A binder to this site on a DUF4440 domain-containing protein from Amycolatopsis faces a mixed chemical problem. The surface is mostly β-strand, with valines lying among arginines, acidic residues and amides, so covering its nonpolar patches also means accommodating their polar neighbours.

Target sequence: METFEELLARWRDADAGGDTEALAPLLADGFRGDGPAGRVLGKAGWPGRVPAGAFRWTRLQVTPSVGVATGHRDGVACTVVAERRDGRWLVVNVQRGS

Starting 85-residue minibinder: MNVLERRPVKKDITPEEALEIAKRFAEKYGIKASSVRLFDSDGTYVIIFRDEDGEIVPLVVFDREGNVYLFPLKDEYLELANKFQ

Co-folded model of the target and the binder:
């Protein structure tokens, strides 16, 4: 059974590789993420429209159903939120800024 | 666990109700925020409070099962959360 941190590592690696096929199944159906020009993008748009990025986390906070990773993506403060849905961890939100 | 608050709420909470609850959390813990954003991820609410410097003070998440969690993102609030573990 995959943990929040294991899901997050797969997301980080797919993001760094620009691998849209690997990224999409890691995102929840209702995913919302910050994209270029201040736009908020869903699961269909975030992969591919957001260029590959190098995310590094410095803090993880985990509950039974919600995980939050705080860090930087390409040197810019970034927060990644995941939720456990139907026994699986999926990314629900990506935010830029501190 | 570094969470200031966790407890069940109603499963069918509206975005407006979620914001009200999250603001009460901020007030309860003396957290001062100058702005708030809400993201609705198919019934999961992610609510971000920022101070006047633009830093996230807490992140509040309402999960799809009706639980609410407040994640302190500043070191001063992490110590508070640790005391109530």
């Amino acid at each position: 059974m995959e943990t929040f941190e294991e899901l997050l590592a797969r997301w980080r690696d797919a993001d760094a590789g620009g691998d849209t096929e690997a990224l999409a199944p890691l995102l929840a159906d209702g995913f919302r993420g910050d994209g270029p020009a201040g736009r908020v993008l869903g699961k269909a748009g975030w992969p591919g429209r957001v260029p590959a990025g190098a995310f590094r986390w410095t803090r993880l906070q985990v509950t039974p159903s919600v995980g939050v990773a705080t860090g930087h993506r390409d040197g810019v403060a970034c927060t990644v939120v995941a939720e456990r849905r139907d026994g699986r961890w999926l990314v629900v939100n990506v935010q830029r800024g501190s | 666990m570094n969470v200031l608050e966790r407890r069940p709420v109603k499963k069918d909470i509206t975005p407006e109700e979620a914001l009200e609850i999250a603001k009460r959390f901020a007030e309860k813990y003396g957290i001062k925020a100058s702005s708030v954003r809400l993201f609705d991820s198919d019934g999961t609410y992610v609510i971000i409070f920022r101070d006047e410097d633009g830093e996230i003070v807490p992140l509040v998440v309402f999960d799809r099962e009706g639980n609410v969690y407040l994640f302190p993102l500043k070191d001063e609030y992490l110590e508070l959360a640790n005391k109530f573990q």

All structures and effects described here are computational predictions, and none has been checked by experiment. Each variant is compared with its parent, the best design up to that point, and substitutions always refer to the binder.

## Variant 1

F39Y+V46Y+L78F is predicted to impair binding severely. Binder F39 lies against target R32, V40, N93 and Q95, whereas tyrosine keeps only Q95. Y46 gains a hydrogen bond to target E83 and F78 reaches target Q61, but the binder's R37 salt bridge and hydrogen bonds from T44 and R64 disappear. The added bulk may disturb the fit between the strands.

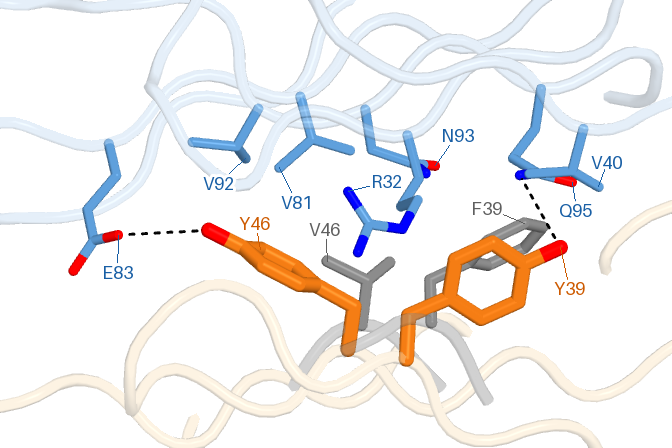
F39Y and V46Y near target R32, V40, V81, E83 and Q95, with old side chains gray, new ones orange and target residues blue. These views use one predicted model apiece and draw its polar contacts as dashes; the discussion ignores those that don't recur across predictions.

## Variant 2

N2H+L59Y+F71L comes out far behind in the prediction, with no reliable placement on the target. In the parent, strand residues L59 and F71 both cover target V68, and F71 also spans target Q61, T63 and V66. Reshaping this nonpolar pair could spoil the fit, although the loop substitution may contribute.

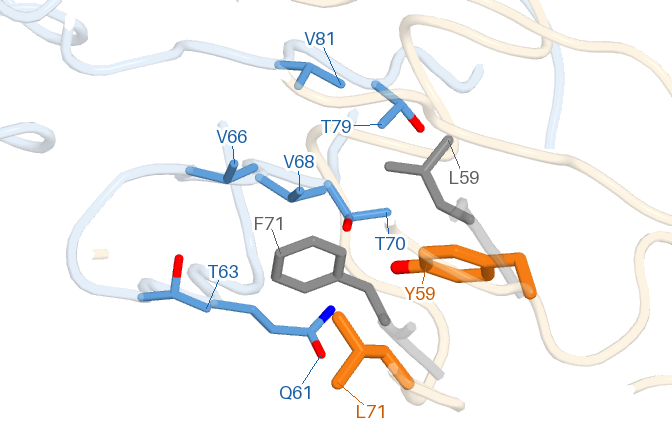
F71L and L59Y, overlaid on the parent's pose, near target Q61, T63, V66 and V68.

## Variant 3

I48V is predicted to improve binding. The shorter strand residue still rests against target Q95, and binder R50 gains a hydrogen bond to that glutamine. Removing one carbon may give the polar groups room to meet. This variant becomes the parent.

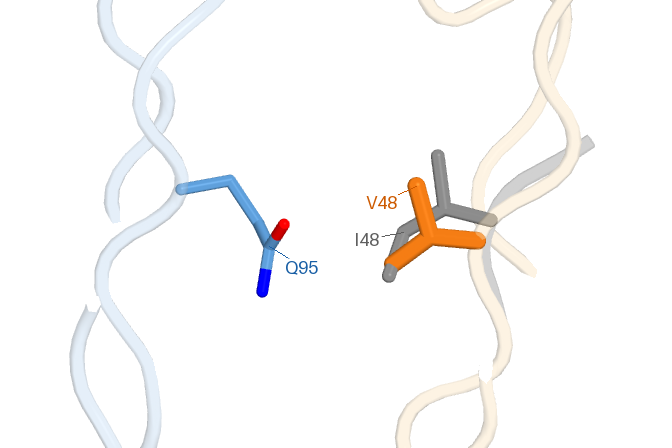
I48V beside target Q95.

## Variant 4

With V3I, predicted affinity falls sharply. Neither the parent's valine nor the isoleucine holds a steady target contact from this N-terminal loop, yet the binder shifts and L73 loses its backbone hydrogen bond to target R59. Local contacts do not explain the shift.

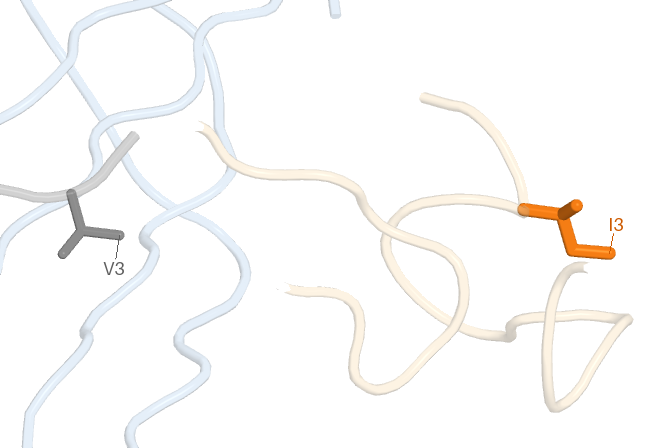
V3I, with the parent overlaid on the new pose and no target residue close enough to draw.

## Variant 5

S41Q+R50V+L59V brings a large predicted loss and no dependable pose. In the parent, S41 hydrogen-bonds to target R85 and the G30 backbone, and R50 to target Q95 and the R96 backbone. Glutamine may be too long for the first role and valine cannot fill the second, while L59V shortens the side chain covering target V68.

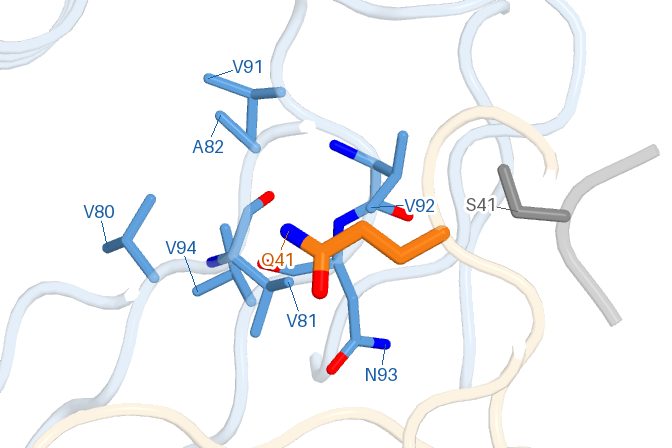
S41Q, overlaid on the parent's pose, near target V81, V92 and N93.

## Variant 6

F39Y+V46A+P72E leaves predicted binding essentially unchanged. Y39 hydrogen-bonds to target D34, and E72 forms a salt bridge with target R59. However, A46 gives up target V81, binder L73 and D75 lose their bonds to target R59, and R50 loses its bond to target Q95. Gains and losses plausibly cancel, and the parent is retained.

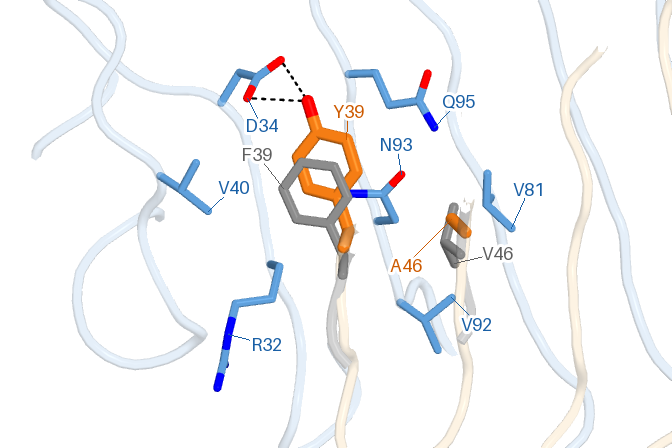
F39Y and V46A near target R32, D34, V40, V81 and N93.

## Variant 7

T44Q is predicted to bind much more weakly, and its position on the target is uncertain. From its strand, the parent's threonine hydrogen-bonds to both target E83 and R85. Glutamine is also polar but longer and more flexible, suggesting that reach matters as much as polarity here.

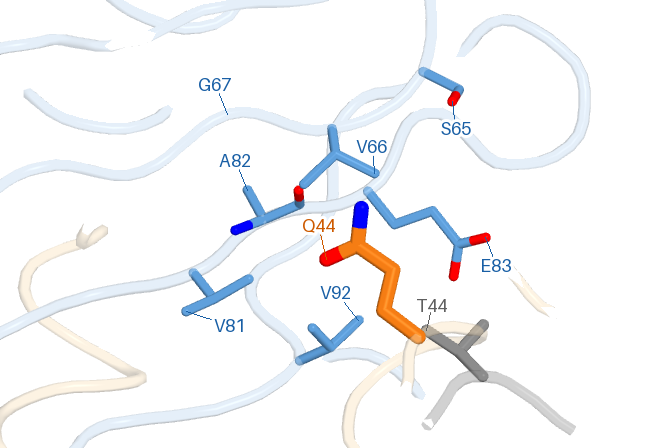
T44Q, overlaid on the parent's pose, near target V81, E83 and V92.

## Variant 8

R64L causes a steep fall in predicted affinity and yields no trustworthy complex. Loop residue R64 lies along target E83 and R85, with a backbone hydrogen bond to E83. Leucine would remove a like-charge pairing with R85, but arginine's length and polarity may matter more on this charged patch.

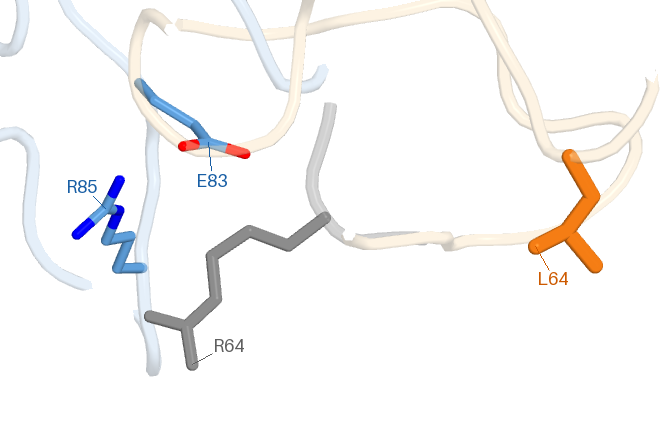
R64L, overlaid on the parent's pose, beside target E83 and R85.

## Variant 9

For D40R+D42Q+F71T the predicted loss is large, and the binding mode is unresolved. The parent's aspartates only graze the target, near R32 and R85, but may complement those positive charges. Threonine is also too small to cover target V66 and V68 as F71 does. These effects cannot be separated.

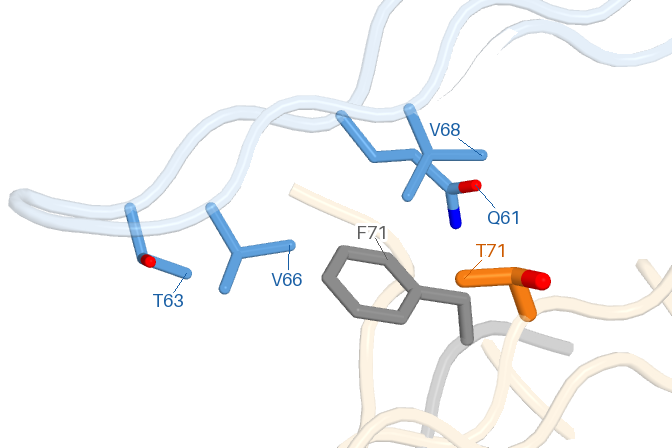
F71T with target Q61, T63, V66 and V68.

## Variant 10

N2E+F39Y+S41A comes out behind in the prediction. Y39 again bonds to target D34, and E2 makes a backbone hydrogen bond to target Q61. Alanine keeps the backbone bond to target R85 but lacks the serine hydroxyl's bonds to target G30 and R85. That deficit, with R50's lost bond to target Q95, may outweigh the gains.

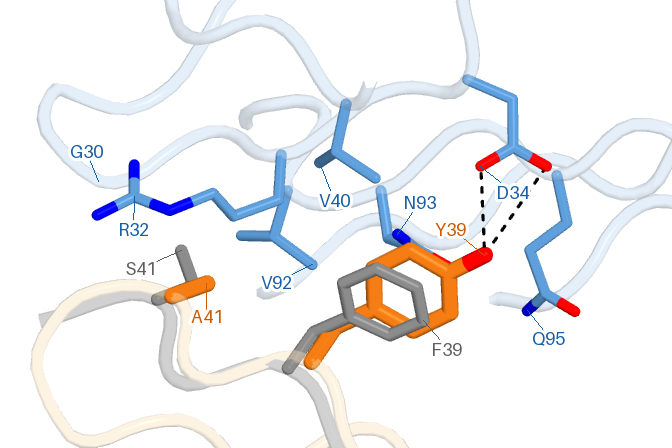
F39Y and S41A near target G30, R32, D34 and V92.

## Variant 11

D53L+V61Y+L78W is predicted to weaken binding greatly, leaving no convincing pose. In the parent, strand residue V61 meets target V66, helix residue L78 meets target R59, and D53 only brushes target S98. Large aromatic rings may crowd the first two sites.

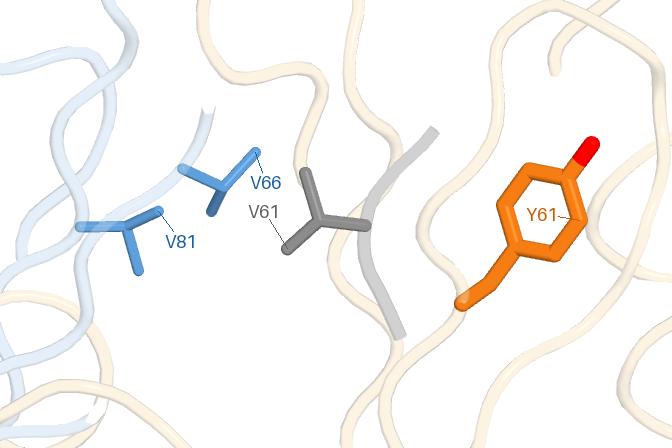
V61Y, overlaid on the parent's pose, near target V66 and V81.

## Variant 12

R64I+F71Y+L73K falls far behind in the prediction and fails to dock reliably. Besides replacing the arginine beside target E83, it would bring a hydroxyl near target V66 and V68 and a positive charge near target R59. Any of these could be unfavorable.

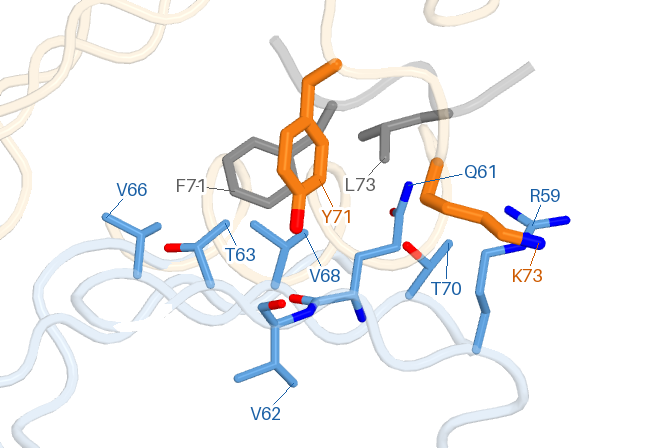
F71Y and L73K, overlaid on the parent's pose, near target R59, V66 and V68.

## Variant 13

V46F+R64M+L78V gives a large predicted loss. The binder shifts: F46 keeps target V81 but loses N93, M64 has no lasting contact, and V78 scarcely reaches target R59. Methionine's failure to hold target E83 suggests that length alone cannot replace arginine, though the other substitutions may also displace it.

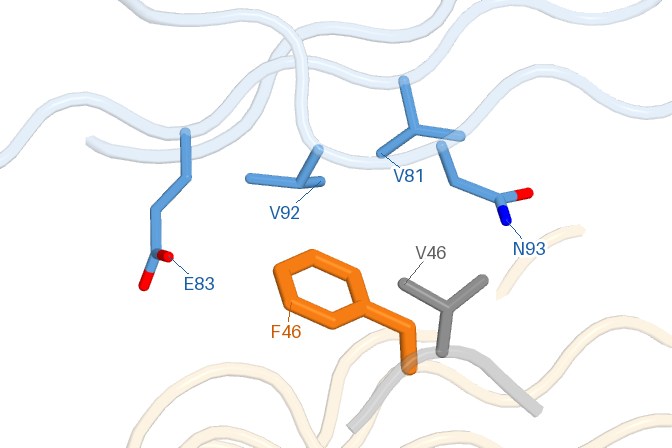
V46F near target V81, E83, V92 and N93.

## Variant 14

With N2Q+R50K+L78K, predicted affinity drops steeply and no pose is well supported. Q2 lengthens a side chain that meets target Q61. Lysine may not reproduce R50's hydrogen bonds to target Q95 and R96, and at position 78 it could be repelled by target R59.

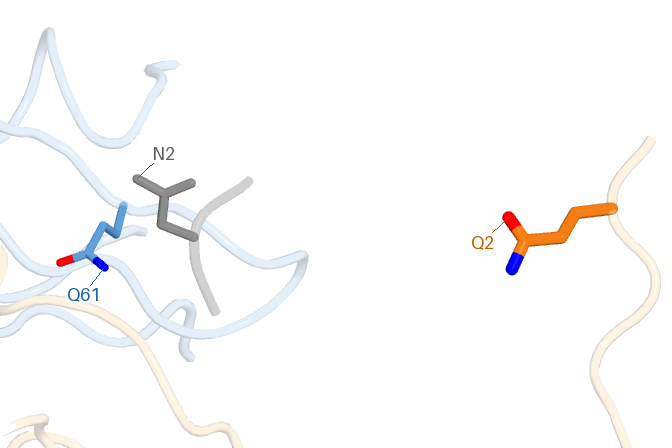
N2Q, overlaid on the parent's pose, beside target Q61.

## Variant 15

I56H+R64Y+F71L is predicted to bind far more weakly, without a settled orientation. It alters the loop contact between I56 and target Q95, the arginine beside target E83, and the ring over target V66 and V68. Since R64L alone is damaging in the model, F71L need not be the cause.

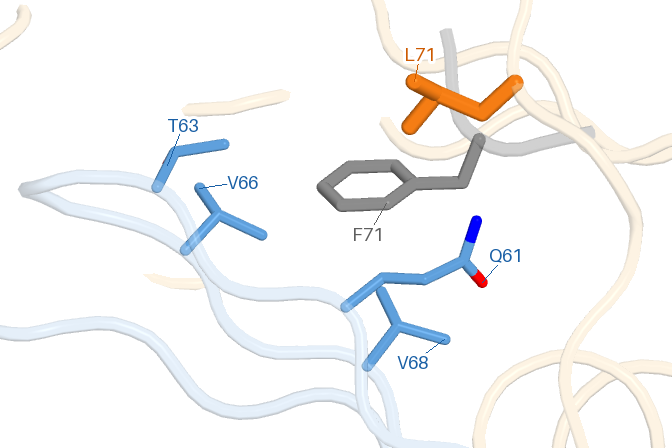
F71L, overlaid on the parent's pose, near target Q61, T63, V66 and V68.

## Variant 16

N2E+F39Y+V46I is predicted to impair binding. I46 preserves the contacts with target V81 and N93, and Y39 bonds to target D34, but E2 makes only glancing contact with target Q61. The contacts explain the decline poorly, although N2E+F39Y is shared with variant 10, which also trails.

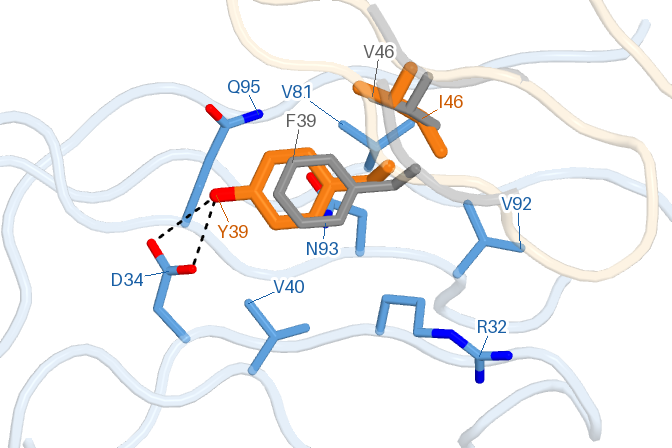
F39Y and V46I near target D34, V40, V81 and N93.

## Variant 17

F39L+D40Q+T44R produces a large predicted loss, with no credible docking. It removes the ring over target R32, V40 and Q95 and a nearby negative charge. Arginine at position 44 could pair with target E83, but may be too long and would sit near target R85.

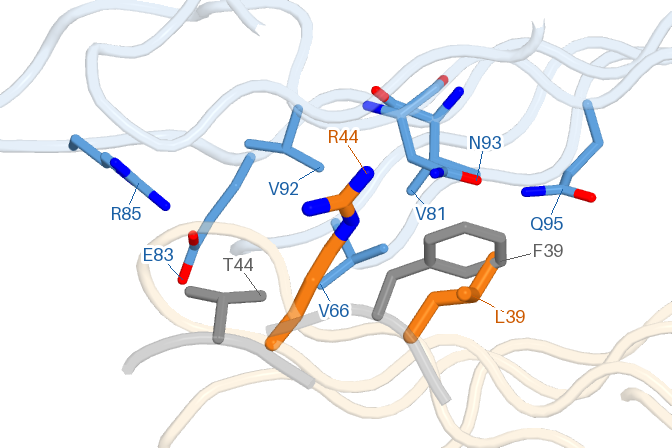
F39L and T44R, overlaid on the parent's pose, near target E83, R85 and Q95.

## Variant 18

D53E+K74A+E79D comes out ahead in the prediction. None of the new residues, two in loops and one in a helix, contacts the target steadily, and binder R37 loses its salt bridge to target D34. The contacts do not explain the gain, though removing K74's positive charge might ease the approach to target R59. All three substitutions are carried forward.

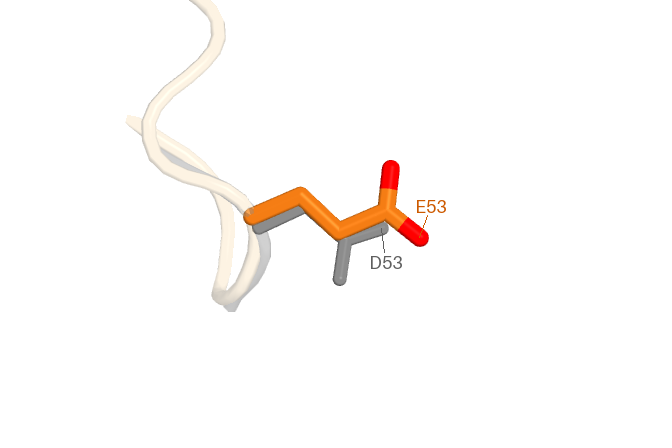
D53E, with no target residue close enough to draw.

## Variant 19

N2T lowers predicted affinity sharply. The parent's N2 makes a backbone hydrogen bond to target Q61, whereas T2 has no stable contact. The binder shifts, losing the S41 side-chain bond to target R85 and the R50 and I56 contacts with target Q95. The branched threonine may change the loop's conformation.

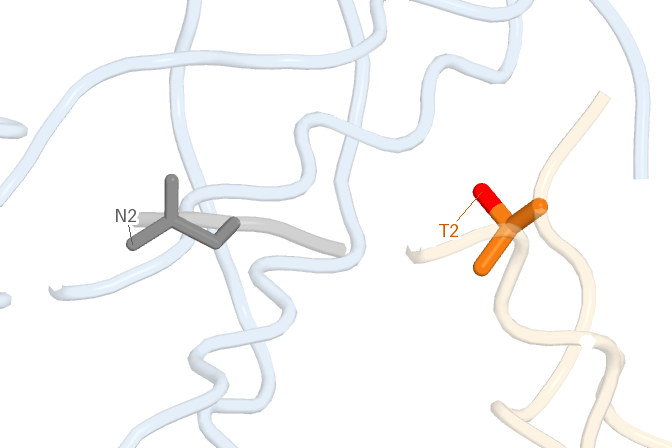
N2T, with the parent overlaid on the new pose and no target residue close enough to draw.

## Final design and target preferences

The best design is variant 18, carrying I48V+D53E+K74A+E79D. It is predicted to bind much more tightly than the starting design, and its interface is modelled with confidence.

Final sequence: MNVLERRPVKKDITPEEALEIAKRFAEKYGIKASSVRLFDSDGTYVIVFRDEEGEIVPLVVFDREGNVYLFPLADEYLDLANKFQ

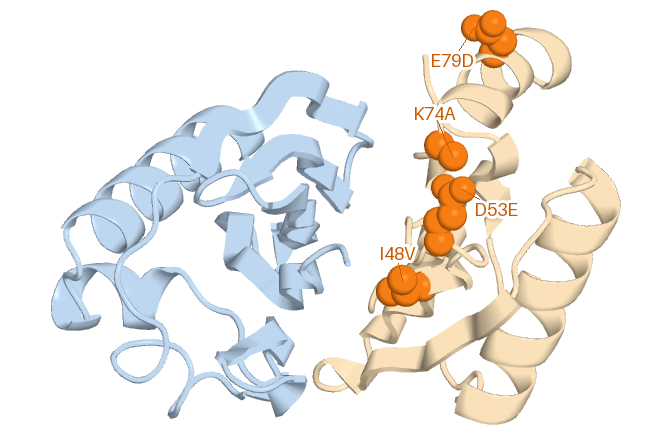
The final complex, with the target pale blue, the binder pale orange and side chains that differ from the start as orange spheres.

The predictions favor a closely fitted nonpolar face: binder L59, V61, Y69 and F71 over target T63, V66 and V68, F39 over target R32 and V40, and small valines at positions 46 and 48 against target N93 and Q95. Around it, they favor the short hydroxyl side chains of S41 and T44 at target G30, E83 and R85, with R64 alongside. R50 supplies hydrogen bonds to target Q95 and R96, while acidic D75 and nonpolar L78 meet target R59. Many of these preferences rest on contacts and combined substitutions, with direct single-substitution evidence at positions 2, 3, 44, 48 and 64.

The predictions argue against lengthening T44, making R64 nonpolar and, less directly, placing aromatic rings at positions 46, 59, 61 or 78. They also favor keeping N2 and V3, where even modest changes shift the modelled pose.